Binder design against a serine/threonine-protein phosphatase

An isoleucine on one strand of the target, a eukaryotic serine/threonine-protein phosphatase, offered a binder both a backbone to pair with and a hydrophobic side chain to cover. The starting design was a 91-residue minibinder. All structures and binding outcomes here were computed, and none was measured.

Target sequence: MSDLDRQIEQLKKCEPLKESEVKALCLKAMEILVEESNVQRVDAPVTICGDIHGQFYDMKELFKVGGDCPKTNYLFLGDFVDRGFYSVETFLLLLALKVRYPDRITLIRGNHESRQITQVYGFYDECLRKYGSVNVWRYCTDIFDYLSF

Starting design: REQLLAAPLSEKELELLEKIAEALGLDAEDFKRQLRKAAASHSDASANVKNKNGDPVPDLVFHPSDDDHPRFITFTFEIDGEEFRIIKRRR

This is the structural model for those sequences.
Amino acid sequence: MSDLDRQIEQLKKCEPLKESEVKALCLKAMEILVEESNVQRVDAPVTICGDIHGQFYDMKELFKVGGDCPKTNYLFLGDFVDRGFYSVETFLLLLALKVRYPDRITLIRGNHESRQITQVYGFYDECLRKYGSVNVWRYCTDIFDYLSF
Amino acid sequence: REQLLAAPLSEKELELLEKIAEALGLDAEDFKRQLRKAAASHSDASANVKNKNGDPVPDLVFHPSDDDHPRFITFTFEIDGEEFRIIKRRR
Repeated sequence: MSDLDRQIEQLKKCEPLKESEVKALCLKAMEILVEESNVQRVDAPVTICGDIHGQFYDMKELFKVGGDCPKTNYLFLGDFVDRGFYSVETFLLLLALKVRYPDRITLIRGNHESRQITQVYGFYDECLRKYGSVNVWRYCTDIFDYLSF
Repeated sequence: REQLLAAPLSEKELELLEKIAEALGLDAEDFKRQLRKAAASHSDASANVKNKNGDPVPDLVFHPSDDDHPRFITFTFEIDGEEFRIIKRRR
């Protein structure tokens, strides 16, 4: 089992990755996102998902309703973070699935995928609490810049 | 379950539909209008939605919502027989 597959299984249990693993995951994701066109091409059939706002267990139930990621194409329309208590685990699972199945999942930037908004509505504070530094918040918000609107 | 979709769309729901229209290359006002009409219907509804260039999108069909899940509302529509599902949290 690859490190990425182990990390996905860990994130599915709502267990955050180590800071070094988050950095590596974000670097892999950046390589994929840099090469993708800003023009969205959504292959049907596709499941289109609205806001999540750190509600990790709603997201798990959403995957049960919509089907496993590699079996079904997914389009997430942003607002992954803020307000809920599991924004870190929510975003990292989506990002890990994007790295693992880049042709099956599309992540769109919402208004909450922002350095400014996340400092007000919870994600920044969650990253500081779970990791003890701003580094994970910086890795994640750098990725937000590569998501299409 | 249809009564949950017969109500006027909230501002948050309209924002979601705008994002969907943008991602799919559809005219947002047409898409929102036609989805609202379809949400009030008990049967499949062919829709006259334009893309961003103003050209009609052929074979677009909205289906009545299926809403048996306690936490999600599911919308389905088709373009050229290809299925698109929208899963929205009830909250």

That isoleucine, target I48, lay in a strand with V46 and T47. The binder's fourth strand paired with it through E83, R85 and I87, while the binder's first helix covered target V42, I48 and L77. Binder H69, R71 and F72 met a target helix bearing D58, E61, L62 and V65, and binder R89 formed salt bridges with target D51 and D58. Each variant was made from the best design so far, the parent, and compared with it. All mutations were in the binder.

K12R changed a first-helix lysine that formed a salt bridge with target D51. The variant ranked lower. The arginine only grazed target L77, R109 and G110, and the salt bridge was gone. Although the charge was conserved, the larger side chain apparently could not settle in the same place.

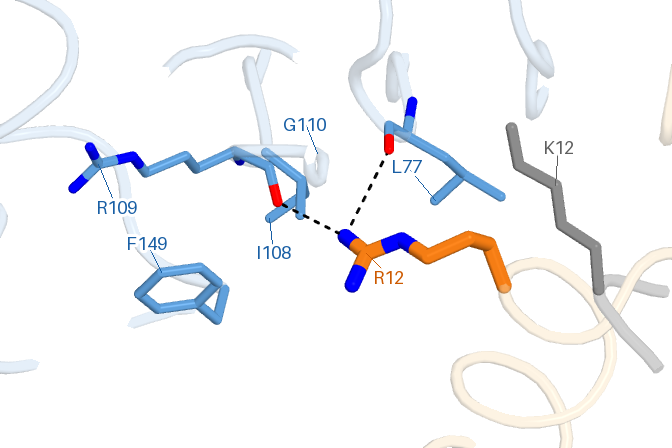
K12R near target L77, R109 and G110, with the old side chain in gray (overlaid on the new pose), the new one in orange and target residues in blue. In every panel, a dashed line is a polar contact in that particular model; the text counts only contacts that most of the models share.

I87R replaced a fourth-strand isoleucine that paired with the backbone of target I48 and packed against T47, L62 and V65. The calculation disfavored it. Arginine kept the pairing and added a backbone hydrogen bond to target G50, but both it and binder F72 lost contact with target V65. This largely hydrophobic patch probably suited a branched, nonpolar side chain better than a charged one.

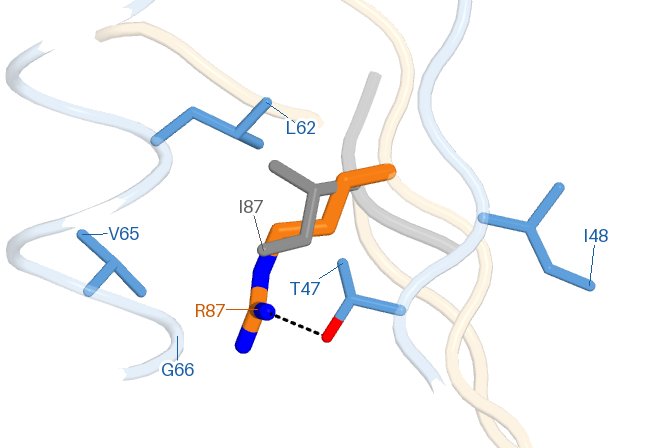
I87R among target T47, I48, L62 and V65.

A23Q lengthened a first-helix alanine that scarcely reached target Q40, V42 and L75. It was expected to enhance affinity and became the parent. Glutamine lay against target R41 and V42 and hydrogen-bonded to the V42 backbone. Binder L16 gained packing on target I48 and L75, while binder K19 left target L77. The longer side chain likely filled unused space and offered the exposed backbone a polar partner.

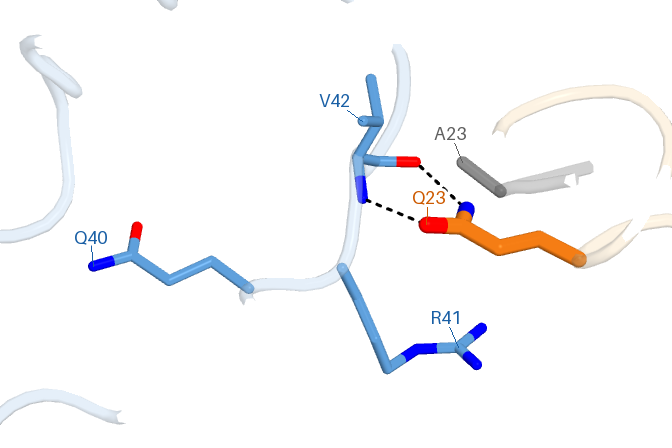
A23Q beside target Q40, R41 and V42, with the old binder overlaid on the new pose.

F84A+I86Y altered two fourth-strand residues, the phenylalanine resting on target A44 and V46 and the isoleucine on target I48. The pair was predicted to destabilize the complex greatly. Alanine hardly reached V46, tyrosine still met I48, and the first helix shifted its contacts. A cavity at 84 and crowding at 86 were both plausible, and the variant did not separate them.

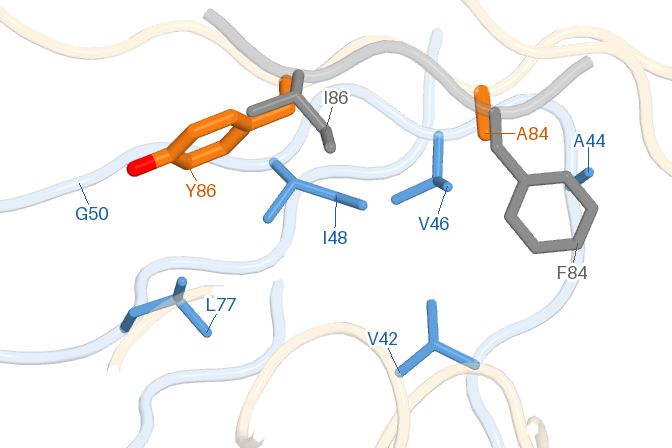
F84A+I86Y against target A44, V46 and I48.

Q23I+R71H replaced the glutamine at target R41 and V42, along with a loop arginine that formed salt bridges with target D58 and E61. The variant ranked about level with the parent, which was kept. Isoleucine packed on target L75, while histidine only brushed D58. Either the lost polar contacts were dispensable, or new packing, including binder I20 on target I48 and L77, made up for them.

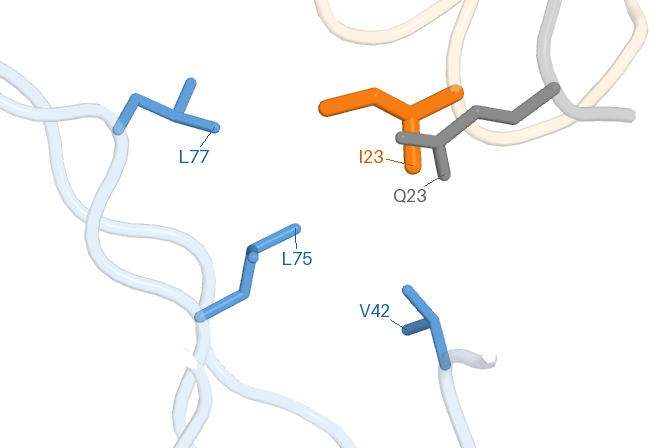
Q23I near target V42, L75 and L77, with the old binder overlaid on the new pose.

F84T+R85K changed the phenylalanine over target A44 and V46 and the adjacent arginine, which hydrogen-bonded to target T47 and the G66 backbone. By the model, this variant was less likely to bind. Strand pairing survived, but threonine covered only V46, and lysine exchanged the arginine's side-chain hydrogen bonds for one to the target V65 backbone. Either loss could have been responsible.

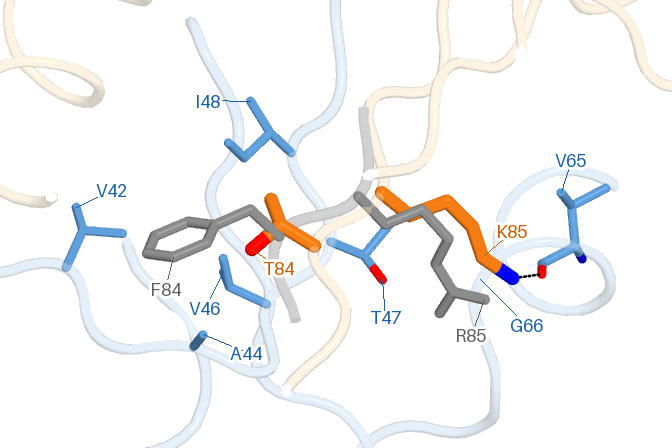
F84T+R85K near target V46, T47, V65 and G66.

K19R+F84Y changed a first-helix lysine, then hydrogen-bonded to the backbone of target Q40, and the phenylalanine on target A44 and V46. Predicted affinity was essentially unchanged, and the parent stayed. Arginine made only glancing contact with target I108. Tyrosine preserved the packing on A44 and V46, presumably because it retained the aromatic ring.

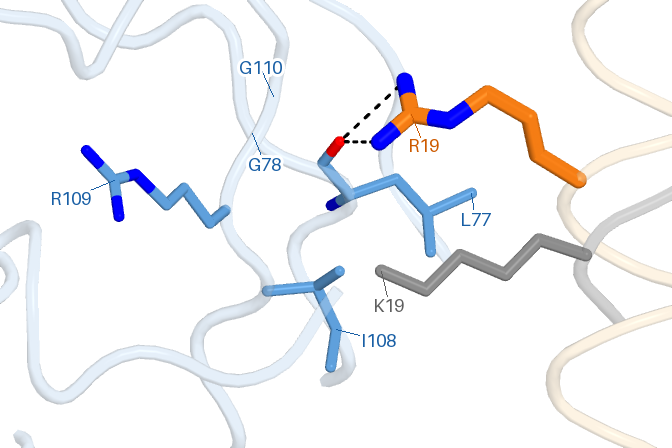
K19R near target L77 and I108, with the old binder overlaid on the new pose.

K19R+K88Q again replaced the lysine at target Q40, this time with a fourth-strand lysine that had no stable target contact. The calculation favored the pair, and both mutations were carried forward. R19 packed on target L77 and hydrogen-bonded to its backbone, while Q88 lay loosely by target G50 and D51. Binder K12 regained its salt bridge with D51, binder I20 moved onto target I48, and binder Q23 reached target L75. Removing a positive charge near K12 may have helped reseat the helix, but neither mutation was tested alone.

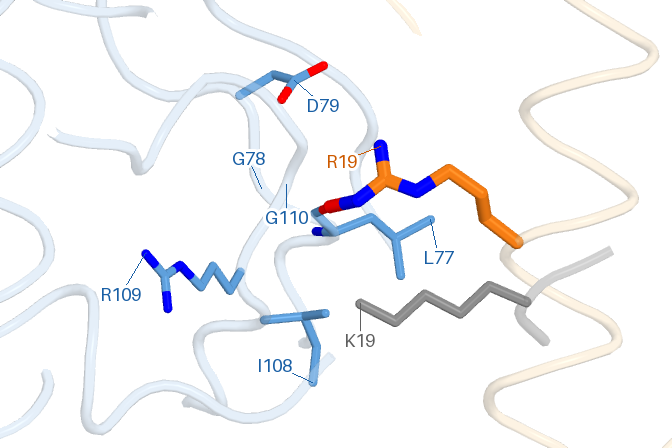
K19R beside target L77, G78 and D79, with the old binder overlaid on the new pose.

E18S+L24Q changed two first-helix residues, a glutamate with no lasting target contact and a leucine packed on target V42. This was expected to reduce affinity. Serine stayed clear of the target, and glutamine hydrogen-bonded to the V42 backbone, but binder K12 and R19 lost their holds on target D51 and L77. Giving up a hydrophobic contact may have unseated the helix, as might serine's lower helix propensity.

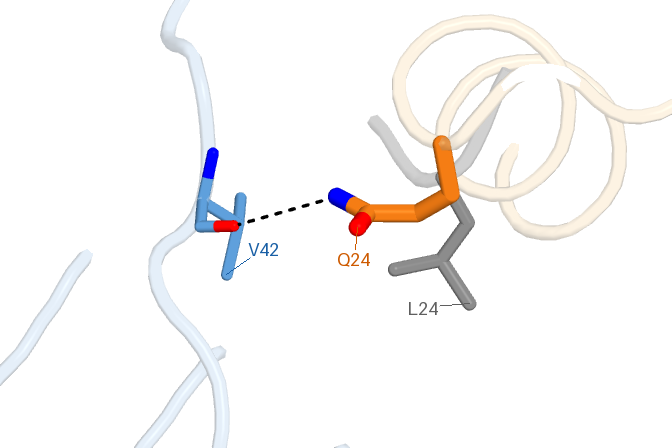
L24Q at target V42, with the old binder overlaid on the new pose.

L16I changed a first-helix leucine that now lay only lightly against target G50 and L77. It ranked below the parent. Isoleucine was just as loosely engaged, but binder I86 lost its packing on target I48, and binder I87 its backbone hydrogen bond to target G50. A beta-branched side chain in the helix may have disturbed the neighboring strand.

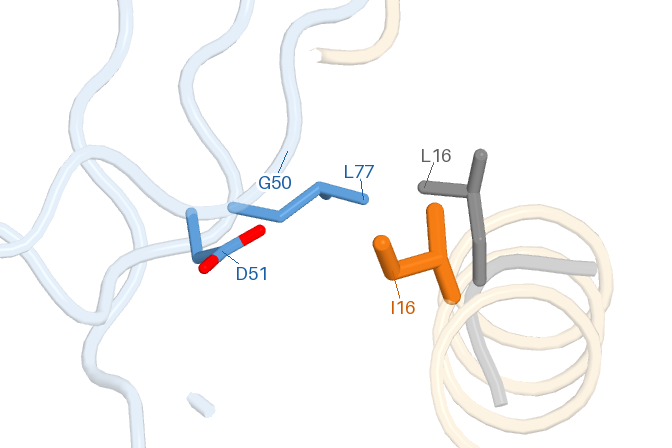
L16I near target G50, D51 and L77.

L5M+T76R changed a loop leucine and a third-strand threonine, neither in steady contact with the target. The model made this variant far less likely to bind. The new side chains also stayed off the target, and binder R71 lost its contacts with target E61. That hardly explained so large a drop, and an effect on the binder's own fold was possible.

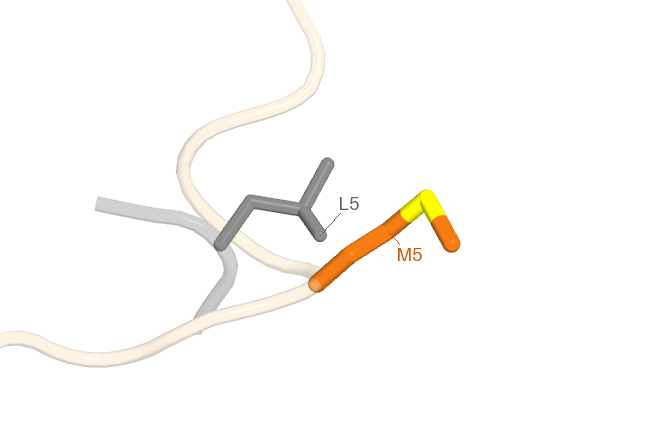
L5M, with no target residue close enough to be drawn.

F84M replaced only the phenylalanine covering target A44 and V46. It was predicted to destabilize the complex. Methionine touched the same residues, but binder I86 came off target I48, and binder Q23 lost a hydrogen bond that it made in this parent to the target F149 backbone. A rigid ring probably supported the surrounding packing better than a flexible chain.

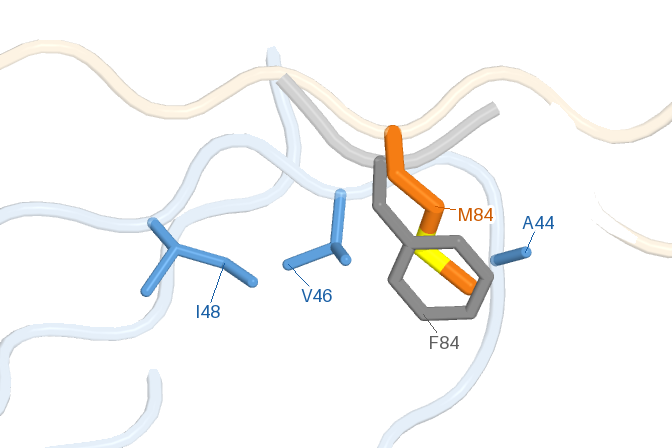
F84M near target A44, V46 and I48.

L35V+F84Y combined a change to a second-helix leucine, which had no regular target contact, with another substitution of the ring on target A44 and V46. The calculation showed no clear preference, so the parent was retained. Valine stayed away from the target, tyrosine again kept the packing, and binder R19 gained a hydrogen bond to the target R109 backbone. The added hydroxyl appeared to be tolerated.

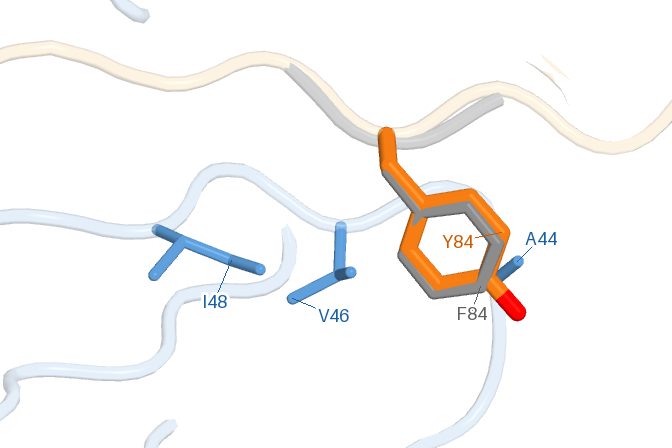
F84Y near target A44, V46 and I48.

L35V was then made alone, at the same second-helix position outside the interface. It ranked about the same as the parent and was not kept. Valine made no target contact, and the result suggested that F84Y had also been close to neutral in the preceding pair.

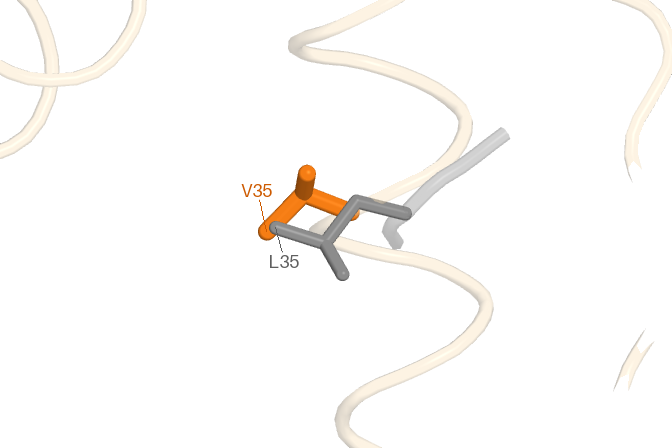
L35V, with no target residue within drawing range.

K52R changed a loop lysine that had no consistent contact with the target. Expected affinity held steady, and the parent remained. Arginine did not engage the target either, so conserving the charge here probably changed little.

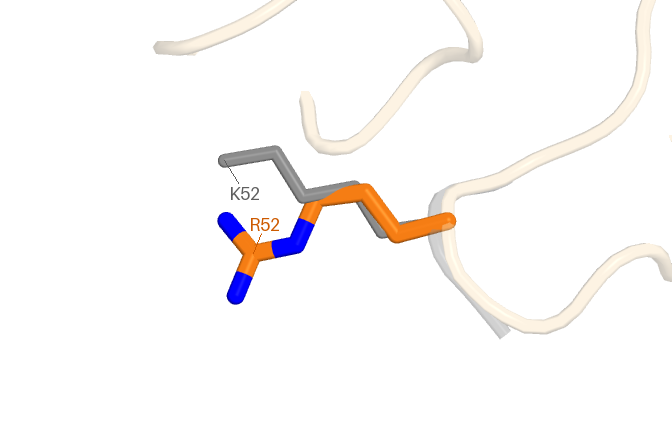
K52R, with no target residue near enough to show.

E82I+E83I replaced two fourth-strand glutamates, the first lying against target A44 and the second pairing with the backbone of target V46. The calculation strongly disfavored the variant. The isoleucines kept both contacts, and binder F84 lost its packing on A44. Contacts explained little of the size of the effect. Removing two charges and leaving hydrophobic side chains at a probably exposed strand end may have been the cost.

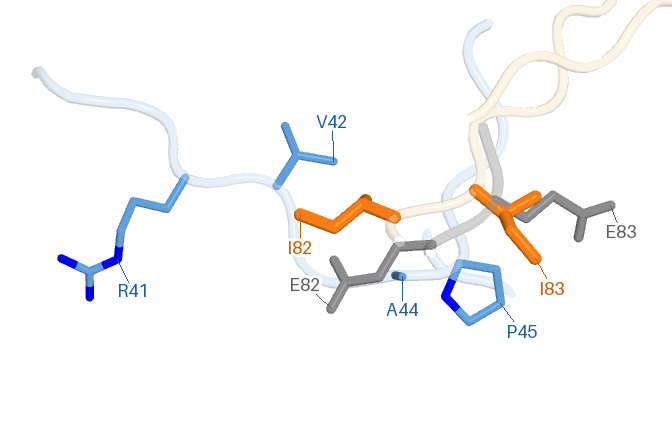
E82I+E83I near target R41, V42, A44 and P45.

R85T shortened the arginine that paired with target V46 and I48 and hydrogen-bonded to target T47 and the G66 backbone. A reduction in affinity was predicted. Threonine kept the pairing and packed on T47, but made neither side-chain hydrogen bond. Binder F72 also left target V65, and binder I86 left target I48. Together with the earlier lysine, this suggested that arginine's reach and guanidinium group both mattered.

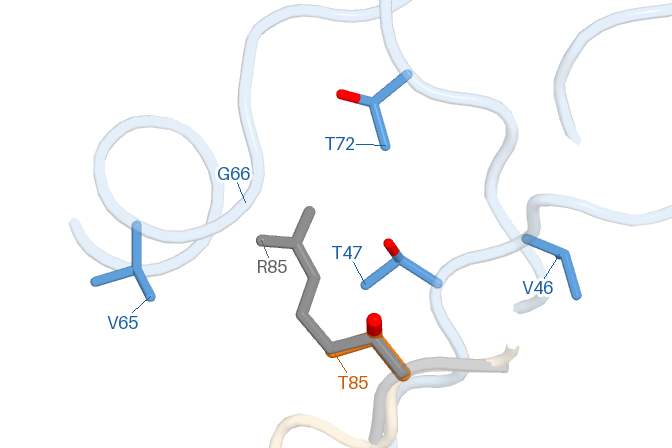
R85T near target V46, T47, V65 and G66.

E83D trimmed the glutamate whose backbone paired with target V46. It ranked lower than the parent. The backbone hydrogen bond persisted, while binder I86 lost its contact with target I48. Since the charge was unchanged, aspartate's poor strand propensity was a possible cause.

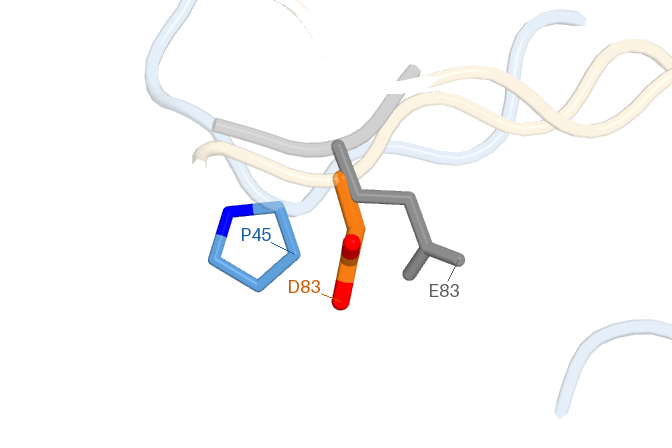
E83D beside target P45.

E82L+Q88F changed the glutamate against target A44 and the glutamine that skimmed target G50 and D51. The pair was less likely to bind, by the model. Leucine kept the A44 contact and phenylalanine packed on G50, but binder K12 switched its salt bridge from target D51 to D79, and binder Q23 lost target I108 and F149. The ring may have displaced the first helix, although a hydrophobic residue at 82 had also been part of an earlier disfavored pair.

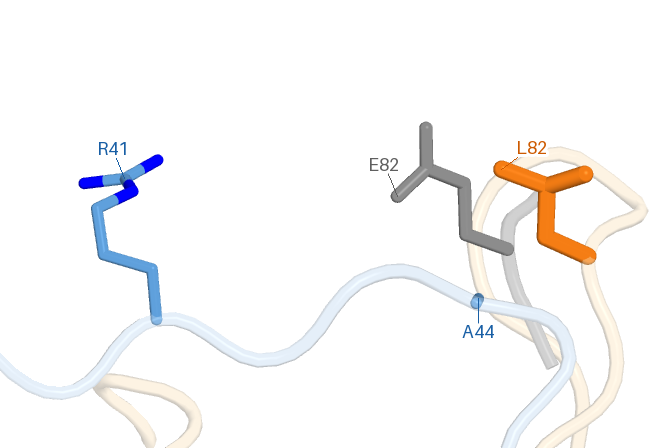
E82L near target R41 and A44.

The best design overall carried A23Q+K19R+K88Q. It ranked far higher than the starting design, and its interface was predicted with confidence.

Final design: REQLLAAPLSEKELELLERIAEQLGLDAEDFKRQLRKAAASHSDASANVKNKNGDPVPDLVFHPSDDDHPRFITFTFEIDGEEFRIIQRRR

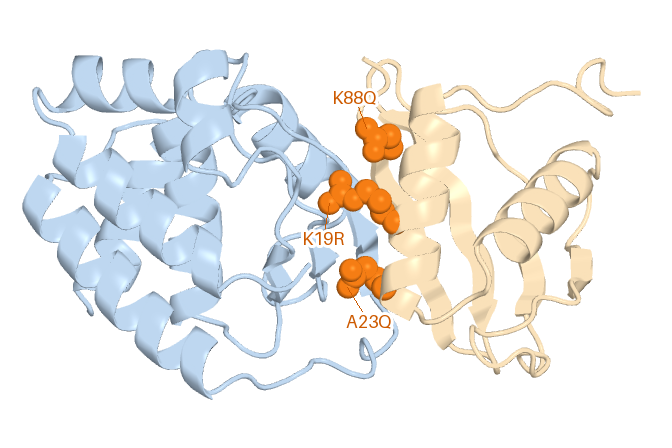
The final complex, with the target in pale blue, the binder in pale orange and the side chains that differ from the start as orange spheres.

The predictions favored a binder strand paired with target V46, I48 and G50 through positions 83, 85 and 87. Along that strand, they preferred an aromatic ring at 84 over target A44 and V46, arginine at 85 reaching target T47 and G66, and isoleucine at 87 against target T47 and L62. Binder I86 covered target I48, a contact lost in several lower-ranked variants. Binder F72 and R89 engaged the target helix and its nearby acidic residues, but were never mutated.

On the binder's first helix, the favored arrangement had lysine at 12 for target D51, leucine at 16, and hydrophobic residues at 20 and 24 for target I48 and V42. Position 23 did better with glutamine than with alanine, and R19 against target L77 was favored in combination with Q88. The calculations argued against a charge at 87, a small or flexible side chain at 84, a shorter one at 85, and replacing the glutamates at 82 and 83 with hydrophobic residues. Even conservative mutations such as K12R, L16I and E83D ranked lower, so the predicted fit depended on side-chain shape as well as chemical class.